Side-chain replacements in an antibody Fv directed at a putative lipoprotein

The target was a putative lipoprotein from Teredinibacter turnerae.

Target sequence: MHKRTLLVIALVFTVITGCSRHSELHEAMETMGDSFKAMRNETDKAKLQEELAAFKGALDIAIQQKIMPEDQSVFDEGMKKTQEALAQLEAAVASGNDAAIAEALKKVGGFRKEFHEKLGVK

Starting Fv, with the heavy chain (HC) and light chain (LC) each numbered sequentially: VH: QVQLQQSGPELVRPGVSVKISCKGSGHTFTSSPMHWVRQSHVKSLEWIGVIRPGNGKTNYNQRFKGKATMTVDKSSSTAYLELARLTSEDSAIYYCSRDGIFGPSGLDYWGQGTTLTVSS VL: DIMLTQSPLSLPVSLGDQASISCRSSQGLLDSSGINWLEWYLQKPGQSPKLLIYKASNRLSGVPDRFSGSGSGTDFILKISRVEAEDLGVYYCFQVLQTPYTFGGGTKLEIK

Computed backbone of the complex, before any changes:
Amino acid sequence: MHKRTLLVIALVFTVITGCSRHSELHEAMETMGDSFKAMRNETDKAKLQEELAAFKGALDIAIQQKIMPEDQSVFDEGMKKTQEALAQLEAAVASGNDAAIAEALKKVGGFRKEFHEKLGVK
Amino acid sequence: QVQLQQSGPELVRPGVSVKISCKGSGHTFTSSPMHWVRQSHVKSLEWIGVIRPGNGKTNYNQRFKGKATMTVDKSSSTAYLELARLTSEDSAIYYCSRDGIFGPSGLDYWGQGTTLTVSS
Amino acid sequence: DIMLTQSPLSLPVSLGDQASISCRSSQGLLDSSGINWLEWYLQKPGQSPKLLIYKASNRLSGVPDRFSGSGSGTDFILKISRVEAEDLGVYYCFQVLQTPYTFGGGTKLEIK
């Protein structure tokens, strides 16, 4: 069991290192994107909570990171708005109300789109 | 796998304009700001400016305002640098470079350079 | 504009030597978050510059660990613990604290 888990971790790390240059921020942003996509298509509450926890953990890492000073204020505002929307999503998931979850996911996605547009990247 | 392929060398007379291209591949073109840098014997490396391909916004080094115009064509994943009213002082190698924005800060991938020679 | 002054202009070395290259900034590059916005680039003969170090001390993935960046504020150093033939070329520091972004004049690392 342990040996197979360690092999999978090593393989994933090797593929990532070989394909592109990475930073802690880049990996956090990628995890948030993957977790968001997974939550949009998920109806099981336990799986939603797992993806939400992954998103939250990645967001906590991203908030601590610094990008070039020219872009920092837009990035910080985007991270703050995402954090506030995430709190609303956490409450919606806890309530189990699918309509509230869908609405909160739209807010999270909307703020992600907004700050990427302000940075001039997609 | 990220590659920035620039247009070939230019030999031109003073007073004309030139347009240098930089085609990106191996990454999402609109996810990374594009910088332009020139290199001459006299001034070495000089930052010209940055263009954000997602919305076309630019920030120019003041010394190149009126000389340089940066544009992008998202459909062809190509950035352009136009240089106007050329003089011999504009003879240099011109580079495009990608900004990793959410990756490592810095110009992590560079084009091969386009040599511009302005001769009388 | 922030001016970067590199020294020495030329640094002759033997393979296996340690090398140190200095970059001095006309104003501090440390921001309010404690980050120094200085980068190091290597340009090998006939090639474009390549990023080695960002935020003064962080090696880009794939850069050998014999390269290390240090310093804060106005004074920065790039060290190469054991120079190899592939390390030869011109080293540039580059500040990205504020526009216009500016390069140092370069330091040529060459074999003697």

All structures and outcomes described here were predicted by computation, and none was measured in the laboratory.

(1) The first candidate, LC S33->G/W37->Y, was predicted to bind the target less tightly than the starting design, which remained the parent. In the parent, LC S33 lay against target K66, and the indole of LC W37 covered target K66, I67, M68 and P69. The candidate could not be placed reliably on the target. A smaller ring may have covered that stretch less fully, or glycine may have loosened the loop, but the two effects could not be separated.

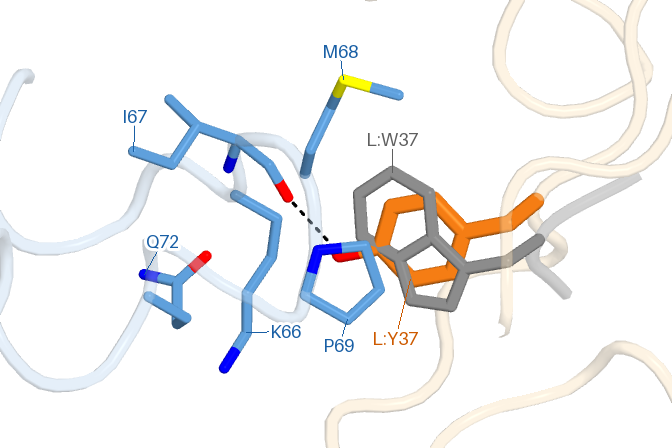
LC W37->Y beside target K66, I67, M68 and P69, with the old side chain in gray, the new one in orange and target residues in blue. Dashes in these pictures mark polar contacts in a single prediction; the text counts only contacts that most of the models share.

(2) HC F102->Y was expected to weaken the complex with the target. The parent's phenylalanine, in the third HC loop, sat among the nonpolar target residues L25, M29, F75, F115 and L119, while its backbone hydrogen-bonded to target S23 and H26. No dependable binding geometry emerged for the candidate, which was set aside. Burying a hydroxyl is costly unless it finds a partner, and in this version of the loop it may have found none.

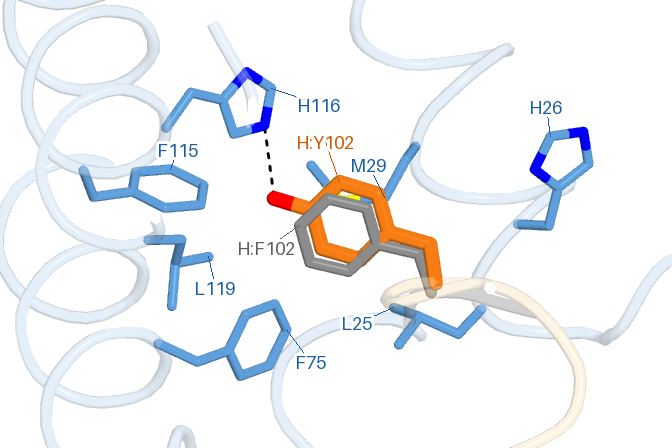
HC F102->Y among target L25, H26, M29, F75, F115, H116 and L119.

(3) The next candidate carried LC L97->E/Y101->W. Relative to the parent, its computed affinity was lowered. LC L97 had only grazed target P69, whereas LC Y101 had rested on target M68 and hydrogen-bonded to target E70. The new contacts were uncertain. Tryptophan lacks the tyrosine hydroxyl, and glutamate would bring negative charge toward an acidic part of the target, so either replacement could have been responsible. Neither was kept.

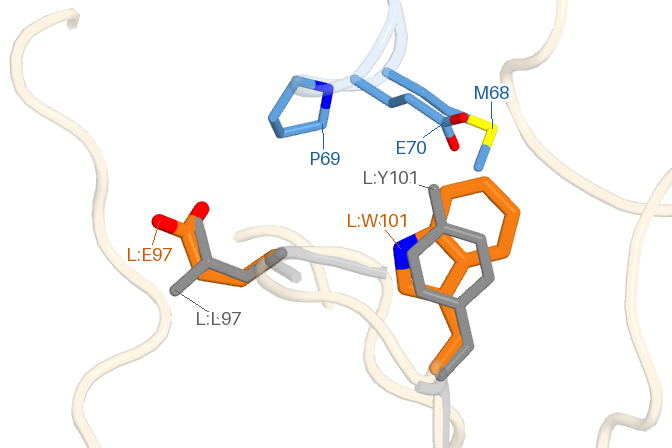
LC L97->E/Y101->W superimposed on the parent's pose, with target M68, P69 and E70.

(4) The modelled interaction of the LC V96->L candidate lost strength against the parent, and valine was retained. That valine, in the third LC loop, contacted target M68, but the leucine candidate gave no trustworthy pose. Both side chains are hydrophobic, which suggested a problem of shape, since leucine branches one carbon farther from the backbone.

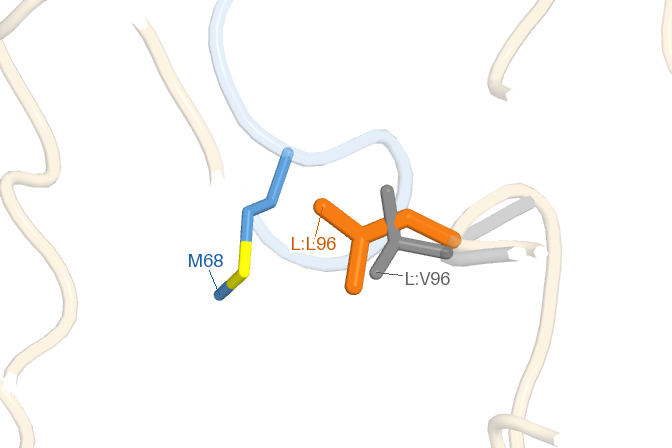
LC V96->L next to target M68.

(5) For the binder carrying HC P53->A, the predicted association was disfavored relative to the parent. The proline, in the second HC loop, made only marginal contact with target G120, and the candidate's placement was unresolved, so contacts did not explain the loss. The ring, which was retained, may have held neighboring HC R52 in position for its salt bridges to target E70 and D71.

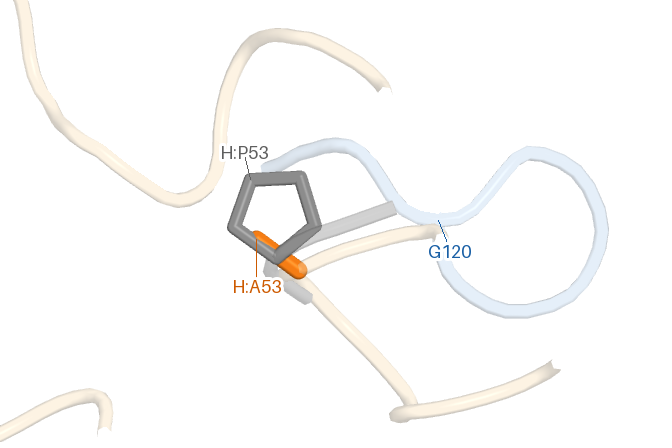
HC P53->A near target G120.

(6) Judged against the parent, the HC G100->E/F102->Y candidate's predicted hold on the target was firmer, and it became the new parent. HC G100 had made no steady contact, and the glutamate just reached target H26. HC Y102 kept the backbone hydrogen bond to target S23, lay against target L25, H26, M29 and F75, and added a hydrogen bond to target H116. The phenylalanine's packing with target F115 and L119 and its backbone bond to target H26 were lost. Elsewhere, HC T30 lost its backbone bond to target K122, and HC P33 its packing against target V121. Because the tyrosine alone had been unfavorable, the glutamate evidently made the difference in its presence, perhaps by seating the loop so that the hydroxyl found a partner. The glutamate was not tried alone.

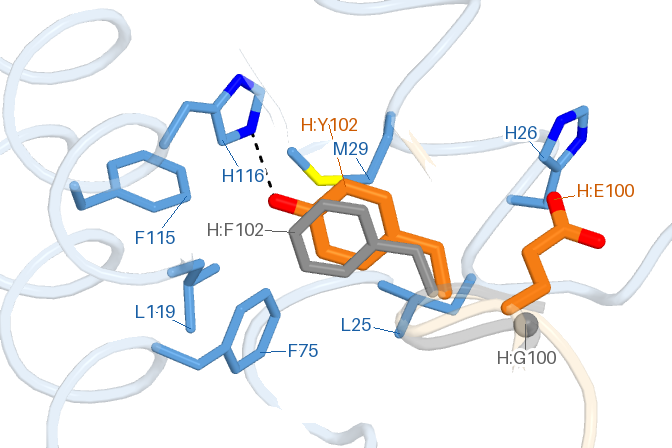
HC G100->E/F102->Y with target L25, H26, M29, F75, F115, H116 and L119.

(7) HC G106->E was predicted to leave the binder holding the target far less tightly, and it was discarded. The glycine had no persistent target contact and the candidate had no reliable pose, so no specific interaction accounted for the drop. The third HC loop may have needed the small size or backbone freedom of glycine at this position.

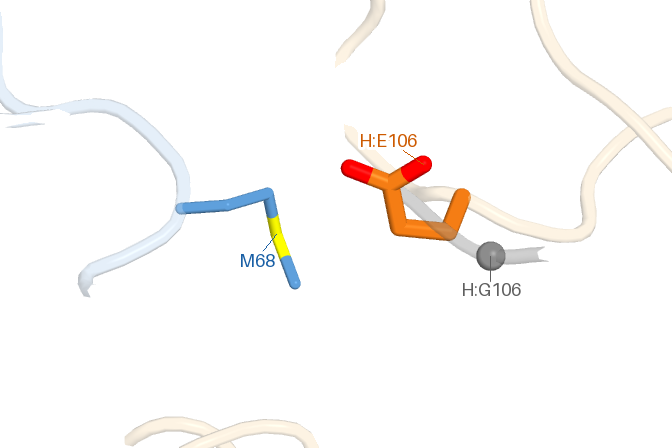
HC G106->E shown with target M68.

(8) HC S31->I/N55->Q was expected to weaken the complex greatly, and the parent was unchanged. HC S31 had brushed target V121, while HC N55 had hydrogen-bonded to the backbone of target E117 and lain against target G120. The candidate's contacts could not be assigned. The longer glutamine may have overshot the backbone partner, or isoleucine may have crowded the edge of the site, but neither was examined separately.

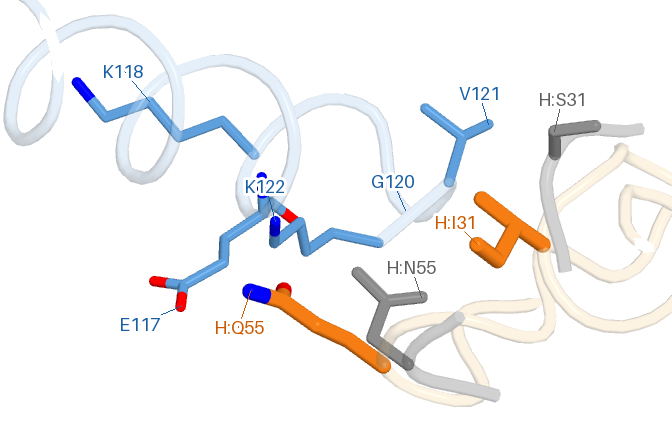
HC S31->I/N55->Q superimposed on the parent's pose, with target E117, K118, G120, V121 and K122.

(9) With HC Y102->K, the computed affinity fell far below that of the parent. The tyrosine had occupied the pocket lined by target L25, H26, M29 and F75 and had bonded to target H116. No convincing complex was obtained with lysine. A flexible, charged side chain probably could neither fill this largely nonpolar site nor tolerate burial there, and tyrosine stayed.

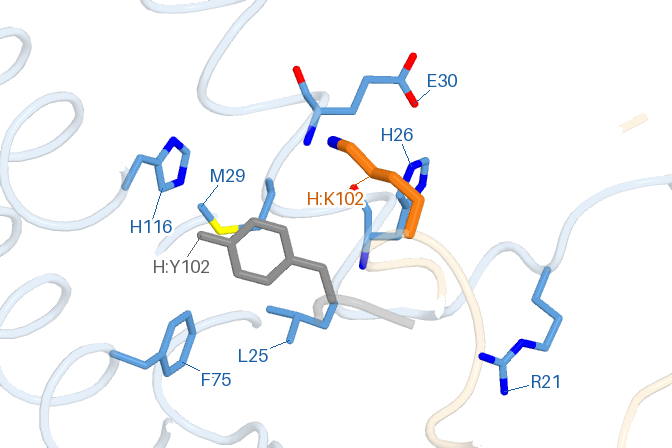
HC Y102->K superimposed on the parent's pose, with target L25, H26, M29, F75 and H116.

(10) The modelled interaction of the LC K55->D candidate lost strength against the parent, and the replacement was dropped. The lysine, in the second LC loop, had donated a hydrogen bond to the backbone of target K66. Although the candidate's geometry was uncertain, aspartate is much shorter and normally only accepts hydrogen bonds, so it probably could not have maintained that link.

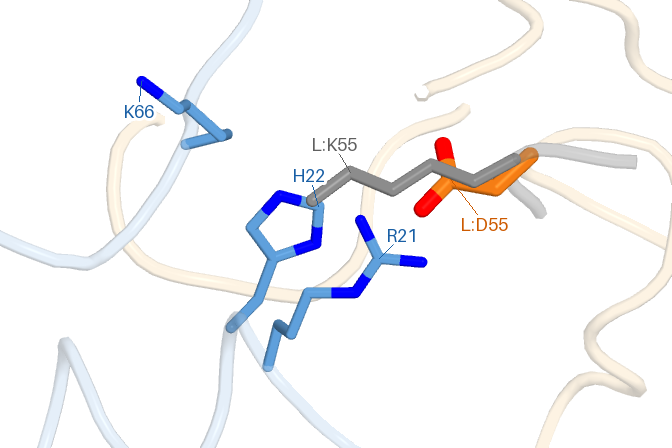
LC K55->D with target R21, H22 and K66.

(11) For the binder carrying LC T99->G, the predicted association was on par with the parent, which was kept. The threonine had made glancing contact with target E70, and glycine made no steady contact at all. The threonine side chain therefore appeared to contribute little.

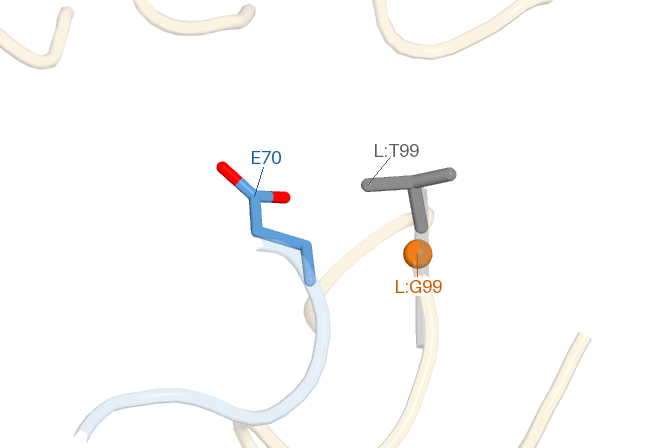
LC T99->G near target E70.

(12) Judged against the parent, the LC S33->R candidate's predicted hold was much looser, and it was not carried forward. The serine, in the first LC loop, had sat against target K66, and the candidate yielded no well-defined pose. A bulky, positively charged arginine may have both crowded and repelled that lysine.

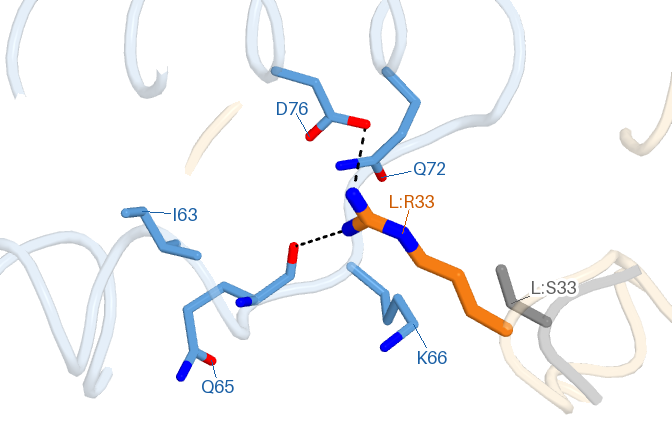
LC S33->R with target I63, Q65, K66, Q72 and D76.

(13) LC T99->P was predicted to tighten binding, and this candidate became the parent. Proline only skimmed target E70, as threonine had, so the contacts did not explain the gain. Since removing the side chain had made little difference, the benefit may have come from proline restraining the third LC loop in a shape suited to the target.

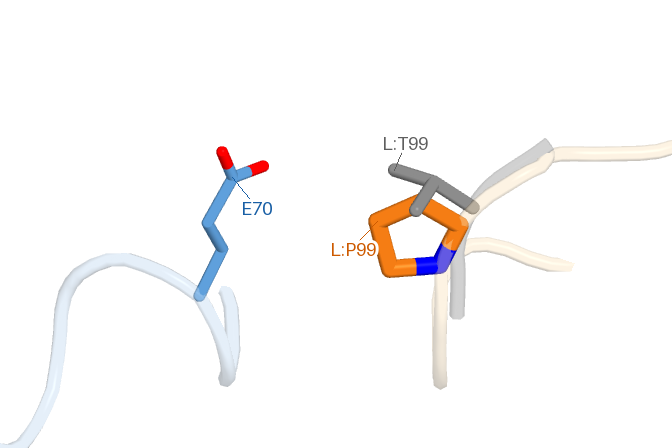
LC T99->P near target E70.

(14) HC P33->K was expected to strengthen the complex greatly, and it was carried forward. The proline, in the first HC loop, had scarcely reached target V121, whereas lysine formed salt bridges with target E70 and D71. This acidic pair was already engaged by HC R52, and a second positive charge there was the likeliest source of the gain. HC T30 also regained its backbone bond to target K122, and HC Y102 gained contact with target L119. These changes apparently outweighed the approach of HC framework residue K74 to the like-charged target K122, as well as the loss of HC R52 packing and the HC G54 backbone bond at target G120.

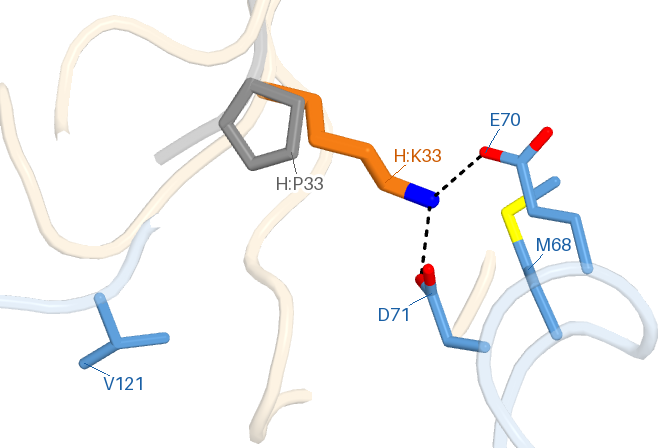
HC P33->K with target M68, E70, D71 and V121.

(15) With LC S61->R, the computed affinity was neither raised nor lowered appreciably, and the parent stood. The serine had lain against target R21. Arginine instead hydrogen-bonded to the backbone of target C19, while LC L60 lost its own contact with target R21. The gains and losses at this edge of the interface appeared to cancel.

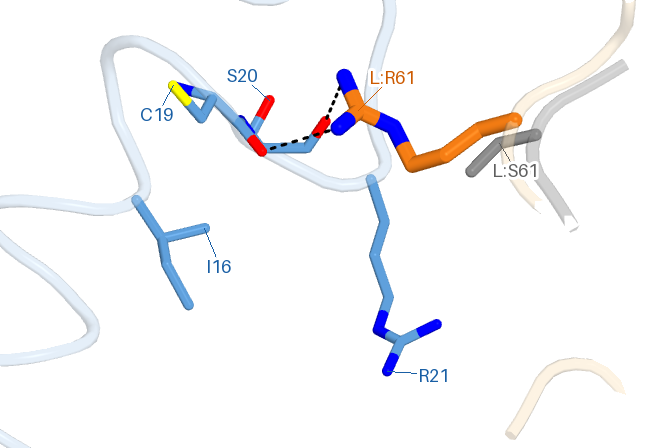
LC S61->R with target I16, C19, S20 and R21.

(16) The modelled interaction of the LC V96->I candidate gained strength over the parent, and the replacement was kept. Both residues contacted target M68. Isoleucine adds a carbon while preserving valine's branch next to the backbone, so it may have filled the space against the methionine more snugly. Leucine, equal in size but differently branched, had been unfavorable, although in an earlier parent.

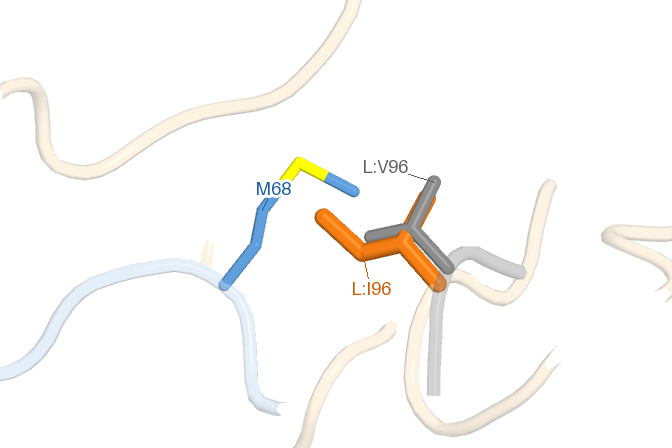
LC V96->I next to target M68.

The best design overall combined HC P33->K/G100->E/F102->Y with LC V96->I/T99->P and was predicted to bind far more tightly than the starting Fv.

Final sequence: VH: QVQLQQSGPELVRPGVSVKISCKGSGHTFTSSKMHWVRQSHVKSLEWIGVIRPGNGKTNYNQRFKGKATMTVDKSSSTAYLELARLTSEDSAIYYCSRDEIYGPSGLDYWGQGTTLTVSS VL: DIMLTQSPLSLPVSLGDQASISCRSSQGLLDSSGINWLEWYLQKPGQSPKLLIYKASNRLSGVPDRFSGSGSGTDFILKISRVEAEDLGVYYCFQILQPPYTFGGGTKLEIK

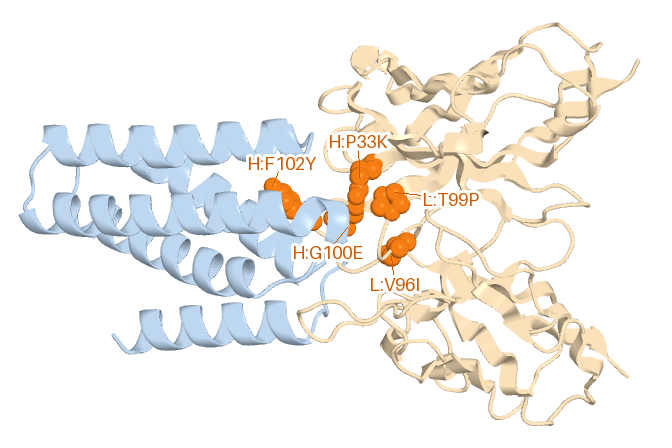
The whole final complex, with the target in pale blue, the binder in pale orange and the side chains that differ from the start as orange spheres.

The predictions favored a binder that engaged three features of this target. The pocket formed by target L25, M29, F75 and L119 called for an aromatic ring at HC 102. Tyrosine, bonded to target H116, was preferred only alongside HC E100, which hydrogen-bonded to target H26 in the final model. The acidic target pair E70 and D71 called for positive side chains at HC 33 and 52, supported by a hydrogen bond from LC Y101. The target stretch from K66 to P69 was best served by tryptophan at LC 37, a long hydrogen-bond donor at LC 55 and isoleucine at LC 96.

Around these anchors, the predictions favored proline at HC 53 and LC 99, glycine at HC 106 and serine at LC 33. They argued against lysine in the aromatic pocket, arginine beside target K66, acidic residues at LC 55 or HC 106, and leucine at LC 96.